The target was a DUF7674 family protein from Micromonosporaceae.

Target sequence: MTTETEFVQAFVDRFPVLRPDYDDHVEDMGELLPHVIFGVGEGFTDRIVDAYLGDDDPLDWRSVLMFFEEHFDRGDRGIDEVLVTSFLDRLPWSNQPGYDLVDQLPEQLRTRFDLLRPTAGATRDS

Starting nanobody (VHH) sequence: QVQLQESGGGLVQAGGSLRLSCAASGSIAGANLLGWYRQAPGKQRELVAVILDGKPYYADSVKGRFTISRDNAKNTVYLQMDSLRPEDTAVYYCNAIFWGLSTLDYWGQGTQVTVSS

Predicted complex (target, then binder):
């Protein structure tokens, strides 16, 4: 079991509202694929953005961001690659709903996001 | 830089077959993830099939009917679609992802597949 696999399992354990999506993914794919479960459409990244946009979503997106910050940039390349490739780089663009979530990113995540999208913040007040 | 171009879509009757191709302008041999996604009108883009580390994976809705493959010499990814159903109607997108110093995520323009009853 890889450390990025263990990270995703810990994430779902901490936020059990995600368990049905996790179980569906493992049933569909036959195993946990960390980059895919976060991926485009119906993935964890979209789920987190939807939680940010919702009023009464049981997923606490603030706690999710802090959980990611606690694990990010701790010397684990596998975890960092999942969070960069499949979360940060898949967040909405400035012309899409939910882009304001970027203003809520904790320090290390925000620093890396800014390297991925150096022009994305030109029109935003923070 | 890699550009992806899908082809092979079209109109087909239920029960029929189509073969989608995704031609890449550069090498896909090093891609970490190669895949096909689809998006029906008013729905989110969903995974259809991916190759990750040489192993194919399929969404449950297409298992046993669709087969993903690649030809590295031709820089082409294929999706063989058999026993097509009206619910397979969508725009199909090819995707290639390379992990490294920064994310390199490439998408094609899409090809329409329409399955009539």
């Amino acid at each position: 079991m890889t450390t990025e696999t263990e990270f995703v399992q810990a994430f779902v354990d901490r936020f059990p509202v995600l368990r049905p999506d996790y179980d569906d993914h493992v049933e569909d794919m036959g195993e946990l694929l960390p980059h895919v479960i976060f991926g485009v459409g119906e993935g964890f990244t979209d789920r987190i953005v939807d939680a940010y946009l919702g009023d009464d979503d049981p997923l606490d997106w603030r706690s999710v961001l802090m959980f990611f910050e606690e694990h990010f940039d701790r010397g684990d390349r596998g975890i960092d690659e999942v969070l960069v490739t499949s979360f940060l780089d898949r967040l909405p663009w400035s012309n899409q709903p939910g882009y304001d979530l970027v203003d809520q990113l904790p320090e290390q995540l925000r620093t890396r996001f800014d390297l991925l999208r150096p022009t994305a913040g030109a029109t935003r007040d923070s | 830089q890699v550009q992806l171009q899908e082809s092979g879509g079209g109109l087909v009757q239920a029960g029929g077959s189509l073969r989608l191709s995704c031609a890449a302008s550069g090498s896909i041999a090093g891609a970490n993830l190669l895949g096909w996604y689809r998006q029906a009108p008013g729905k989110q883009r969903e995974l259809v099939a991916v190759i990750l580390d040489g192993k194919p994976y399929y969404a449950d809705s297409v298992k046993g009917r669709f087969t993903i493959s690649r030809d590295n010499a031709k820089n082409t990814v294929y999706l063989q679609m058999d026993s097509l159903r009206p619910e397979d109607t969508a725009v199909y997108y090819c995707n290639a992802i390379f992990w490294g110093l920064s994310t390199l995520d490439y998408w094609g323009q899409g090809t329409q597949v329409t399955v009539s009853s």

All structures and binding outcomes described here were predicted by computer, and none was measured in an assay.

The first round made the change Y57K in the binder's CDR2, where the tyrosine had hydrogen-bonded to target E31 and rested against target E31 and L33. By the model, the variant was less likely to bind, so the starting design remained the running best. The lysine could not be placed reliably, but its charge apparently did not make up for the lost ring.

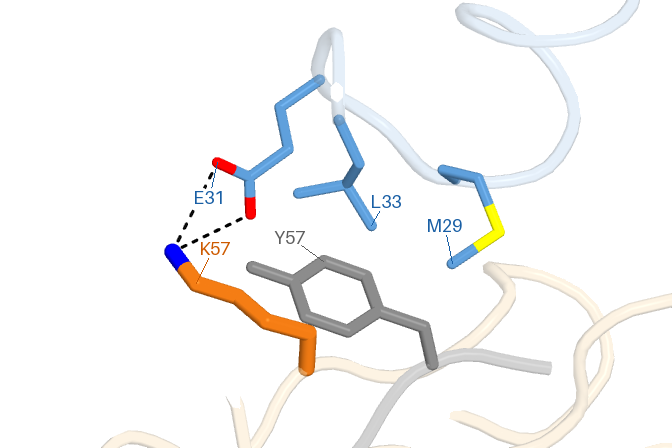
Y57K, with the old side chain in gray, the new one in orange and target M29, E31 and L33 in blue. Throughout, dashed lines are the polar contacts of just the one model drawn; the text counts only contacts that most of the models share.

Round two tried I97L in CDR3, where the isoleucine had only grazed target T85 and R90. The model found this design more likely to bind, and it became the running best. The leucine settled against T85, probably because branching farther from the backbone suited the available space.

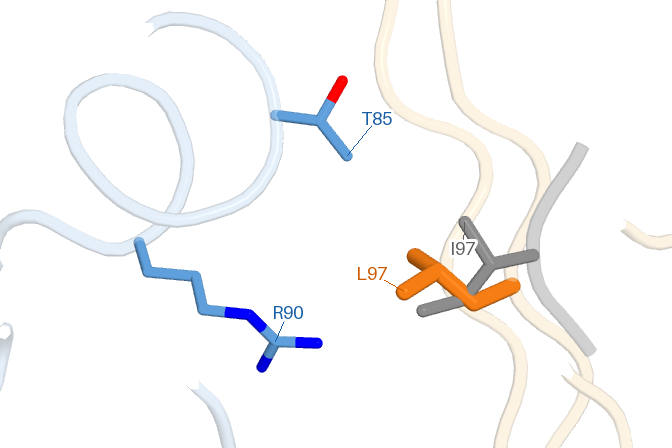
I97L beside target T85 and R90.

Next came T103S, at a CDR3 threonine that lay against target D89. Predicted binding became more likely, and the change was kept. The serine touched target T85 and D89 and hydrogen-bonded to the latter, while binder L101 gained contact with target D80. Removing the methyl may have let the hydroxyl turn toward the carboxylate.

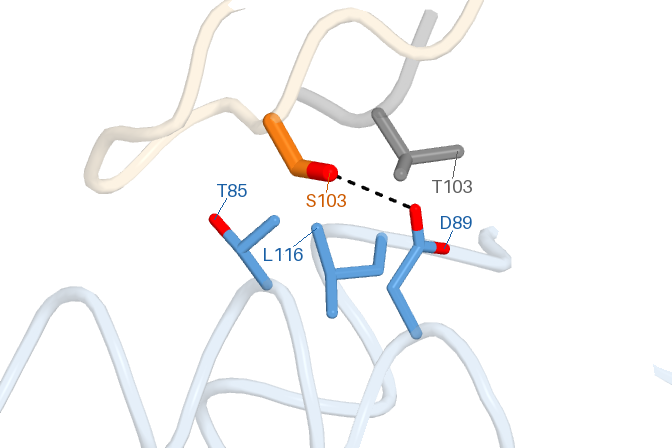
T103S with target T85, D89 and L116.

Round four combined L52K in CDR2 with L97G, replacing leucines that touched target L33 and T85, respectively. The model rated the pair far less likely to bind, and both were dropped. No dependable bound structure emerged. Either a charge beside the target's leucine or the loss of a side chain against T85 could have been responsible.

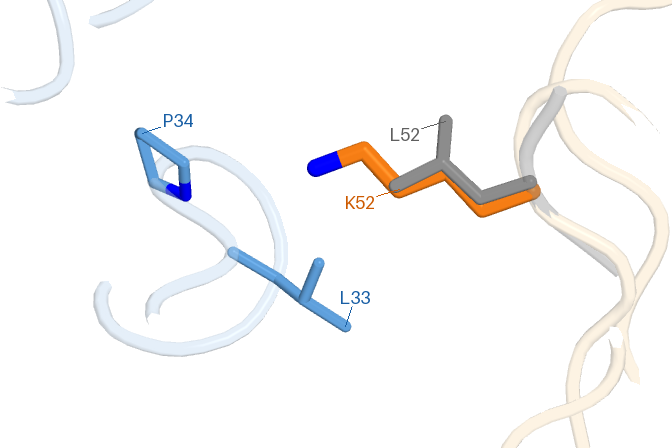
L52K near target L33 and P34, with the variant laid onto the earlier design's pose.

L52F then changed only the binder leucine that met target L33. This variant was less likely to bind than the running best, by the model. The phenylalanine still met L33, and binder Q44 and L47 gained contacts with target G41 and M29, so the contacts did not explain the decline.

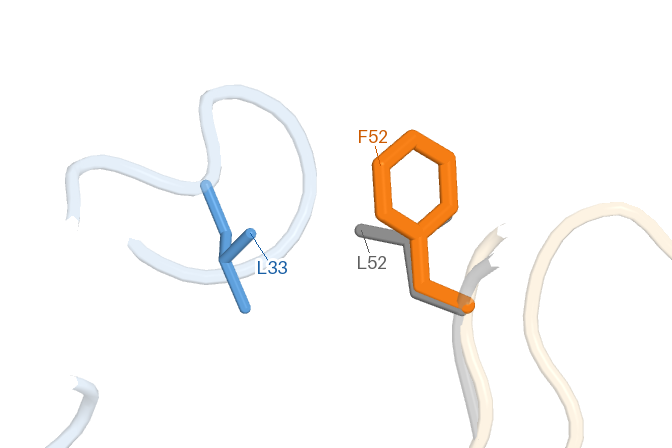
L52F next to target L33.

In round six, Y57V replaced the tyrosine that spanned target M29, E31 and L33 and hydrogen-bonded to E31. Binding became far less likely in the model. The valine hardly reached target L33, and binder L52 lost its contact there. Binder L47 now met target M29 and V36, and binder D60 traded its earlier contacts with target D28 for a backbone hydrogen bond. The ring had probably helped seat this whole side of the nanobody.

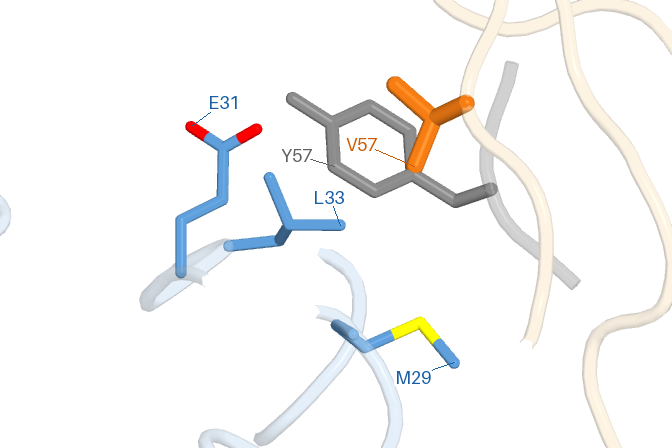
Y57V with target M29, E31 and L33.

Round seven paired W99A with S103F in CDR3. The tryptophan had leaned on target H35 and T85, and the serine had touched T85 and hydrogen-bonded to target D89. The model judged the variant far less likely to bind. Its placement was uncertain, and a cavity at binder position 99, crowding at 103, or both were plausible causes.

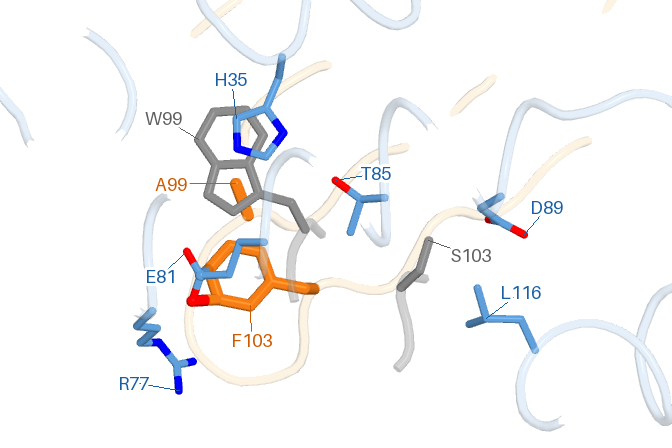
W99A and S103F among target H35, R77, E81, T85, D89 and L116.

W99V followed, altering only the tryptophan over target H35 and T85. It left the design less likely to bind, according to the model. The valine touched target H35 and E81 but no longer T85. Among other shifts, binder Y37 came away from target V40, and binder E46 approached the like-charged target E42. Valine was probably too small to bridge H35 and T85.

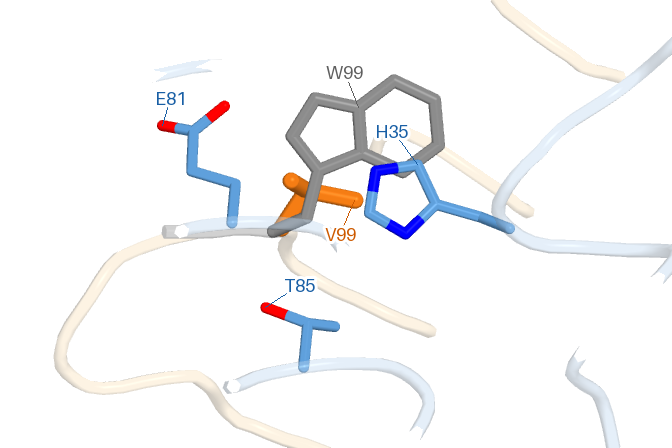
W99V beside target H35, E81 and T85.

Round nine tested S103H, at the serine that sat against target T85 and D89 and hydrogen-bonded to D89. The modelled likelihood of binding fell. Histidine kept the hydrogen bond but lost the close packing, suggesting that a snug fit mattered here in addition to the bond.

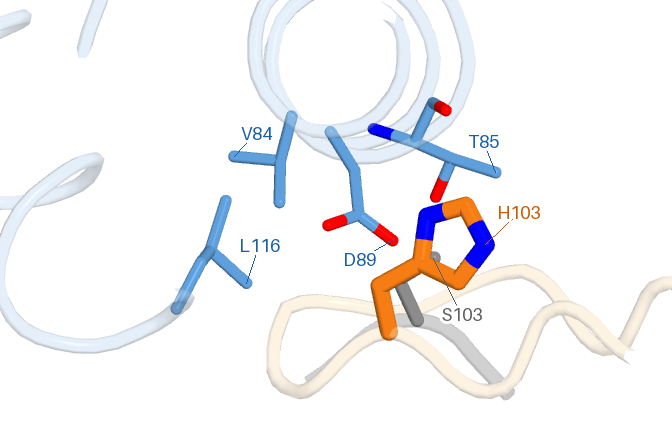
S103H with target V84, T85, D89 and L116.

With L97Y, an aromatic ring replaced the leucine against target T85. The result was far less likely to bind, by the model. The tyrosine touched target T85 and R90 and hydrogen-bonded to the T85 backbone, while binder D60 drew near the acidic target E27. Repulsion or strain from the larger ring may have contributed, though the contacts did not clearly account for so large a drop.

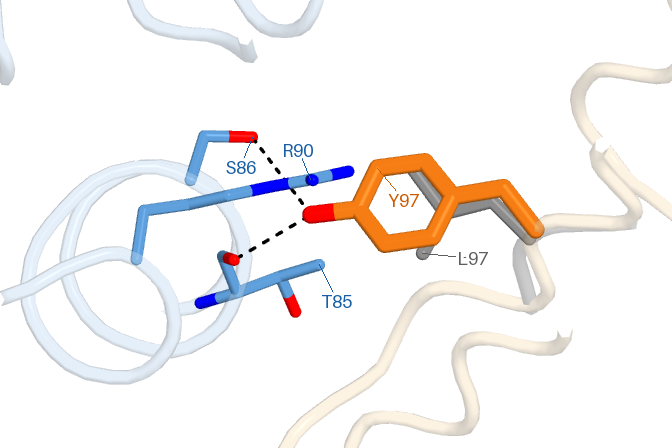
L97Y near target T85, S86 and R90.

Round eleven made L97S and L101I in CDR3. Binder L97 had rested on target T85, while L101 had touched target D80 and formed a backbone hydrogen bond to target R112. Together the changes made predicted binding far less likely. Both new side chains only skimmed the target, although binder S103 gained a hydrogen bond to T85. Lost packing was the likely cost, but it could not be assigned to either change alone.

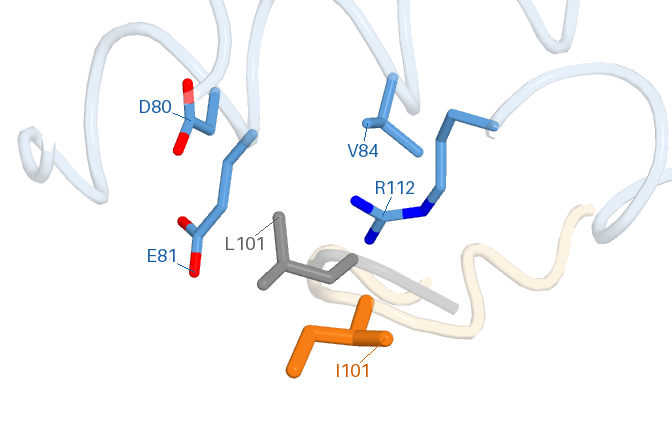
L101I with target D80, E81, V84 and R112.

W99H and L101H came next, replacing the tryptophan on target H35 and T85 and the leucine at target D80 and R112. By the model, this design was far less likely to bind. It yielded no trustworthy arrangement on the target, perhaps because the polar histidines supplied too little hydrophobic surface.

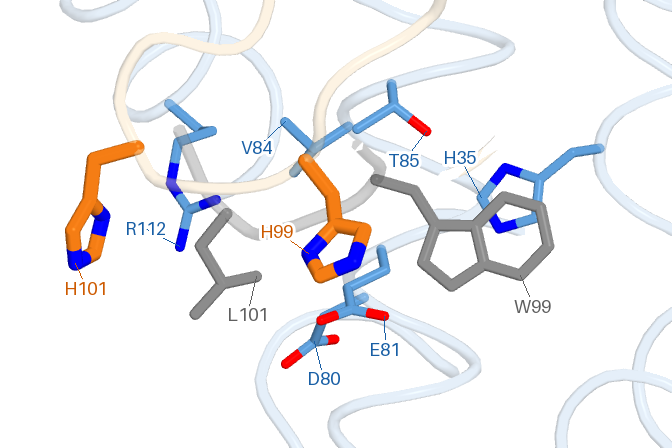
W99H and L101H among target H35, D80, E81, V84, T85 and R112.

Round thirteen introduced G100R at a CDR3 glycine whose backbone hydrogen-bonded to target T85. The model considered the variant less likely to bind. The arginine merely brushed target E81, the hydrogen bond disappeared, and binder L101 lost target D80. Adding a side chain may have disturbed a loop shape that glycine allowed.

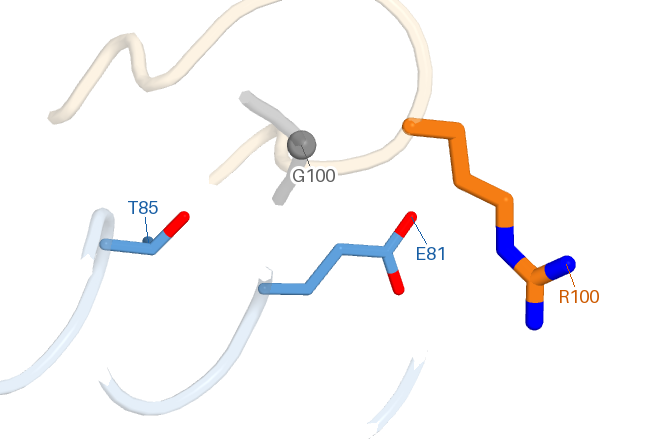
G100R beside target E81 and T85.

Round fourteen joined L33F in the binder's CDR1 to D105N in CDR3. The leucine had scarcely touched target V36, and the aspartate had formed a salt bridge with target R90. Binding was predicted to be far less likely. The phenylalanine packed against V36, but the neutral asparagine made no salt bridge, and binder Y57 lost target M29. The missing charge pair was a plausible cause, though neither change was tested alone.

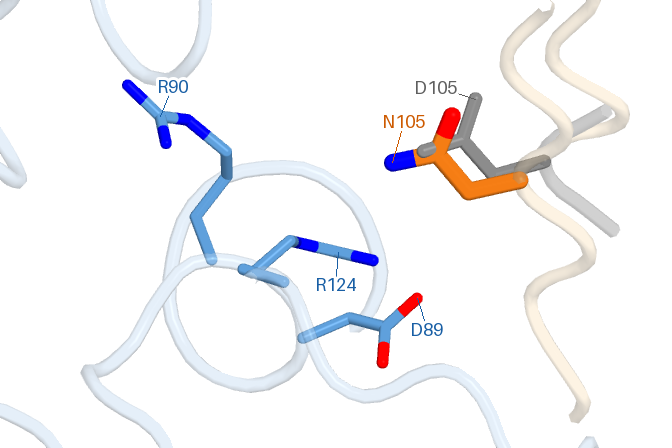
D105N with target D89, R90 and R124.

L101Y and S102I were then made together in CDR3. The leucine had contacted target D80 and bonded through its backbone to target R112, while the serine had hardly reached target L116. The model found the variant more likely to bind, and both changes joined I97L and T103S in the running best. Binder Y101 kept the backbone bond and lay against target R112 and L115, and I102 packed against L116, although binder G100 lost its bond to target T85. Better coverage of this largely nonpolar patch probably explained the pair's gain.

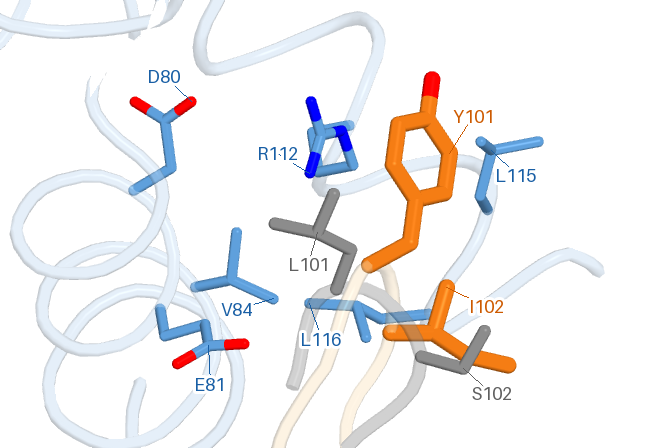
L101Y and S102I among target D80, E81, V84, R112, L115 and L116.

Round sixteen made Y57R and Y58I in CDR2. Binder Y57 had hydrogen-bonded to target E31 and covered target E31 and L33, while Y58 had only grazed target D28 and M29. The design came out far less likely to bind in the model. The arginine kept the packing and formed a salt bridge with E31, and the isoleucine brushed M29. However, binder K55 lost its own bridge to E31, and L52 lost target L33. The new charge pair may simply have displaced an existing one, though Y58I could also have contributed.

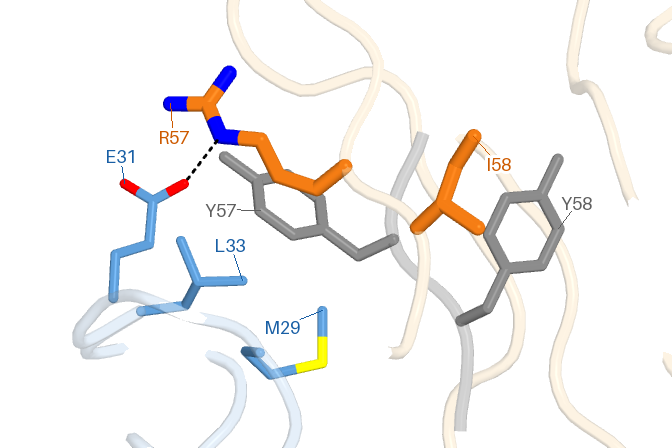
Y57R and Y58I with target M29, E31 and L33.

G100Y replaced the CDR3 glycine, which by then made only glancing contact with target E81, V84 and T85. According to the model, the variant was far less likely to bind. The tyrosine packed against target R77 and hydrogen-bonded to it, but binder Y101 and I102 lost their packing on target R112 and L116. Reaching R77 seemed to pull the loop away from more useful contacts.

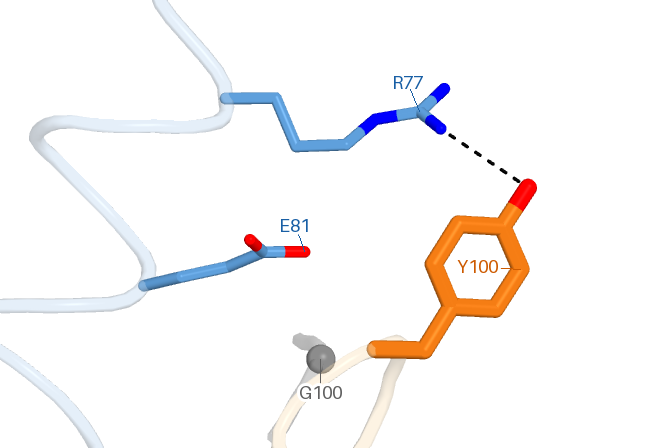
G100Y near target R77 and E81.

The best design overall carried I97L, L101Y, S102I and T103S. By the model, it was far more likely to bind than the starting nanobody, and its interface was predicted with confidence.

Final sequence: QVQLQESGGGLVQAGGSLRLSCAASGSIAGANLLGWYRQAPGKQRELVAVILDGKPYYADSVKGRFTISRDNAKNTVYLQMDSLRPEDTAVYYCNALFWGYISLDYWGQGTQVTVSS

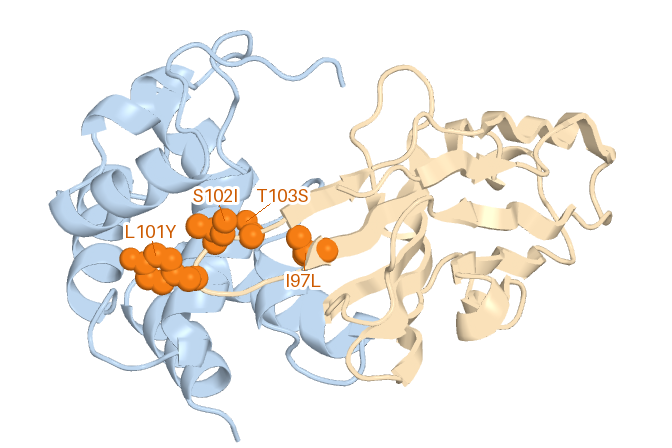
The final complex, with the target in pale blue, the binder in pale orange and the side chains that differ from the start as orange spheres.

The predictions favored a CDR3 fitted closely around target T85: leucine at binder position 97, tryptophan at 99 reaching across to target H35, and a small serine at 103 bonded to target D89. They also favored glycine at 100, and tyrosine at 101 together with isoleucine at 102 over target R112, L115 and L116. An acidic residue at 105, facing target R90, appeared worth keeping.

In CDR2, the preferred arrangement had L52 and the aromatic Y57 against target L33, with K55 and Y57 engaging target E31. The binder's framework added Y37, R45 and W107 around target V40 and a hydrogen bond from K63 to the target D28 backbone, while D60 remained near the like charge of D28. None of these framework positions was varied. The predictions argued against shrinking the binder's rings at 57 and 99, adding bulk at 52, 97, 100 or 103, and gaining a new polar contact at the expense of established packing.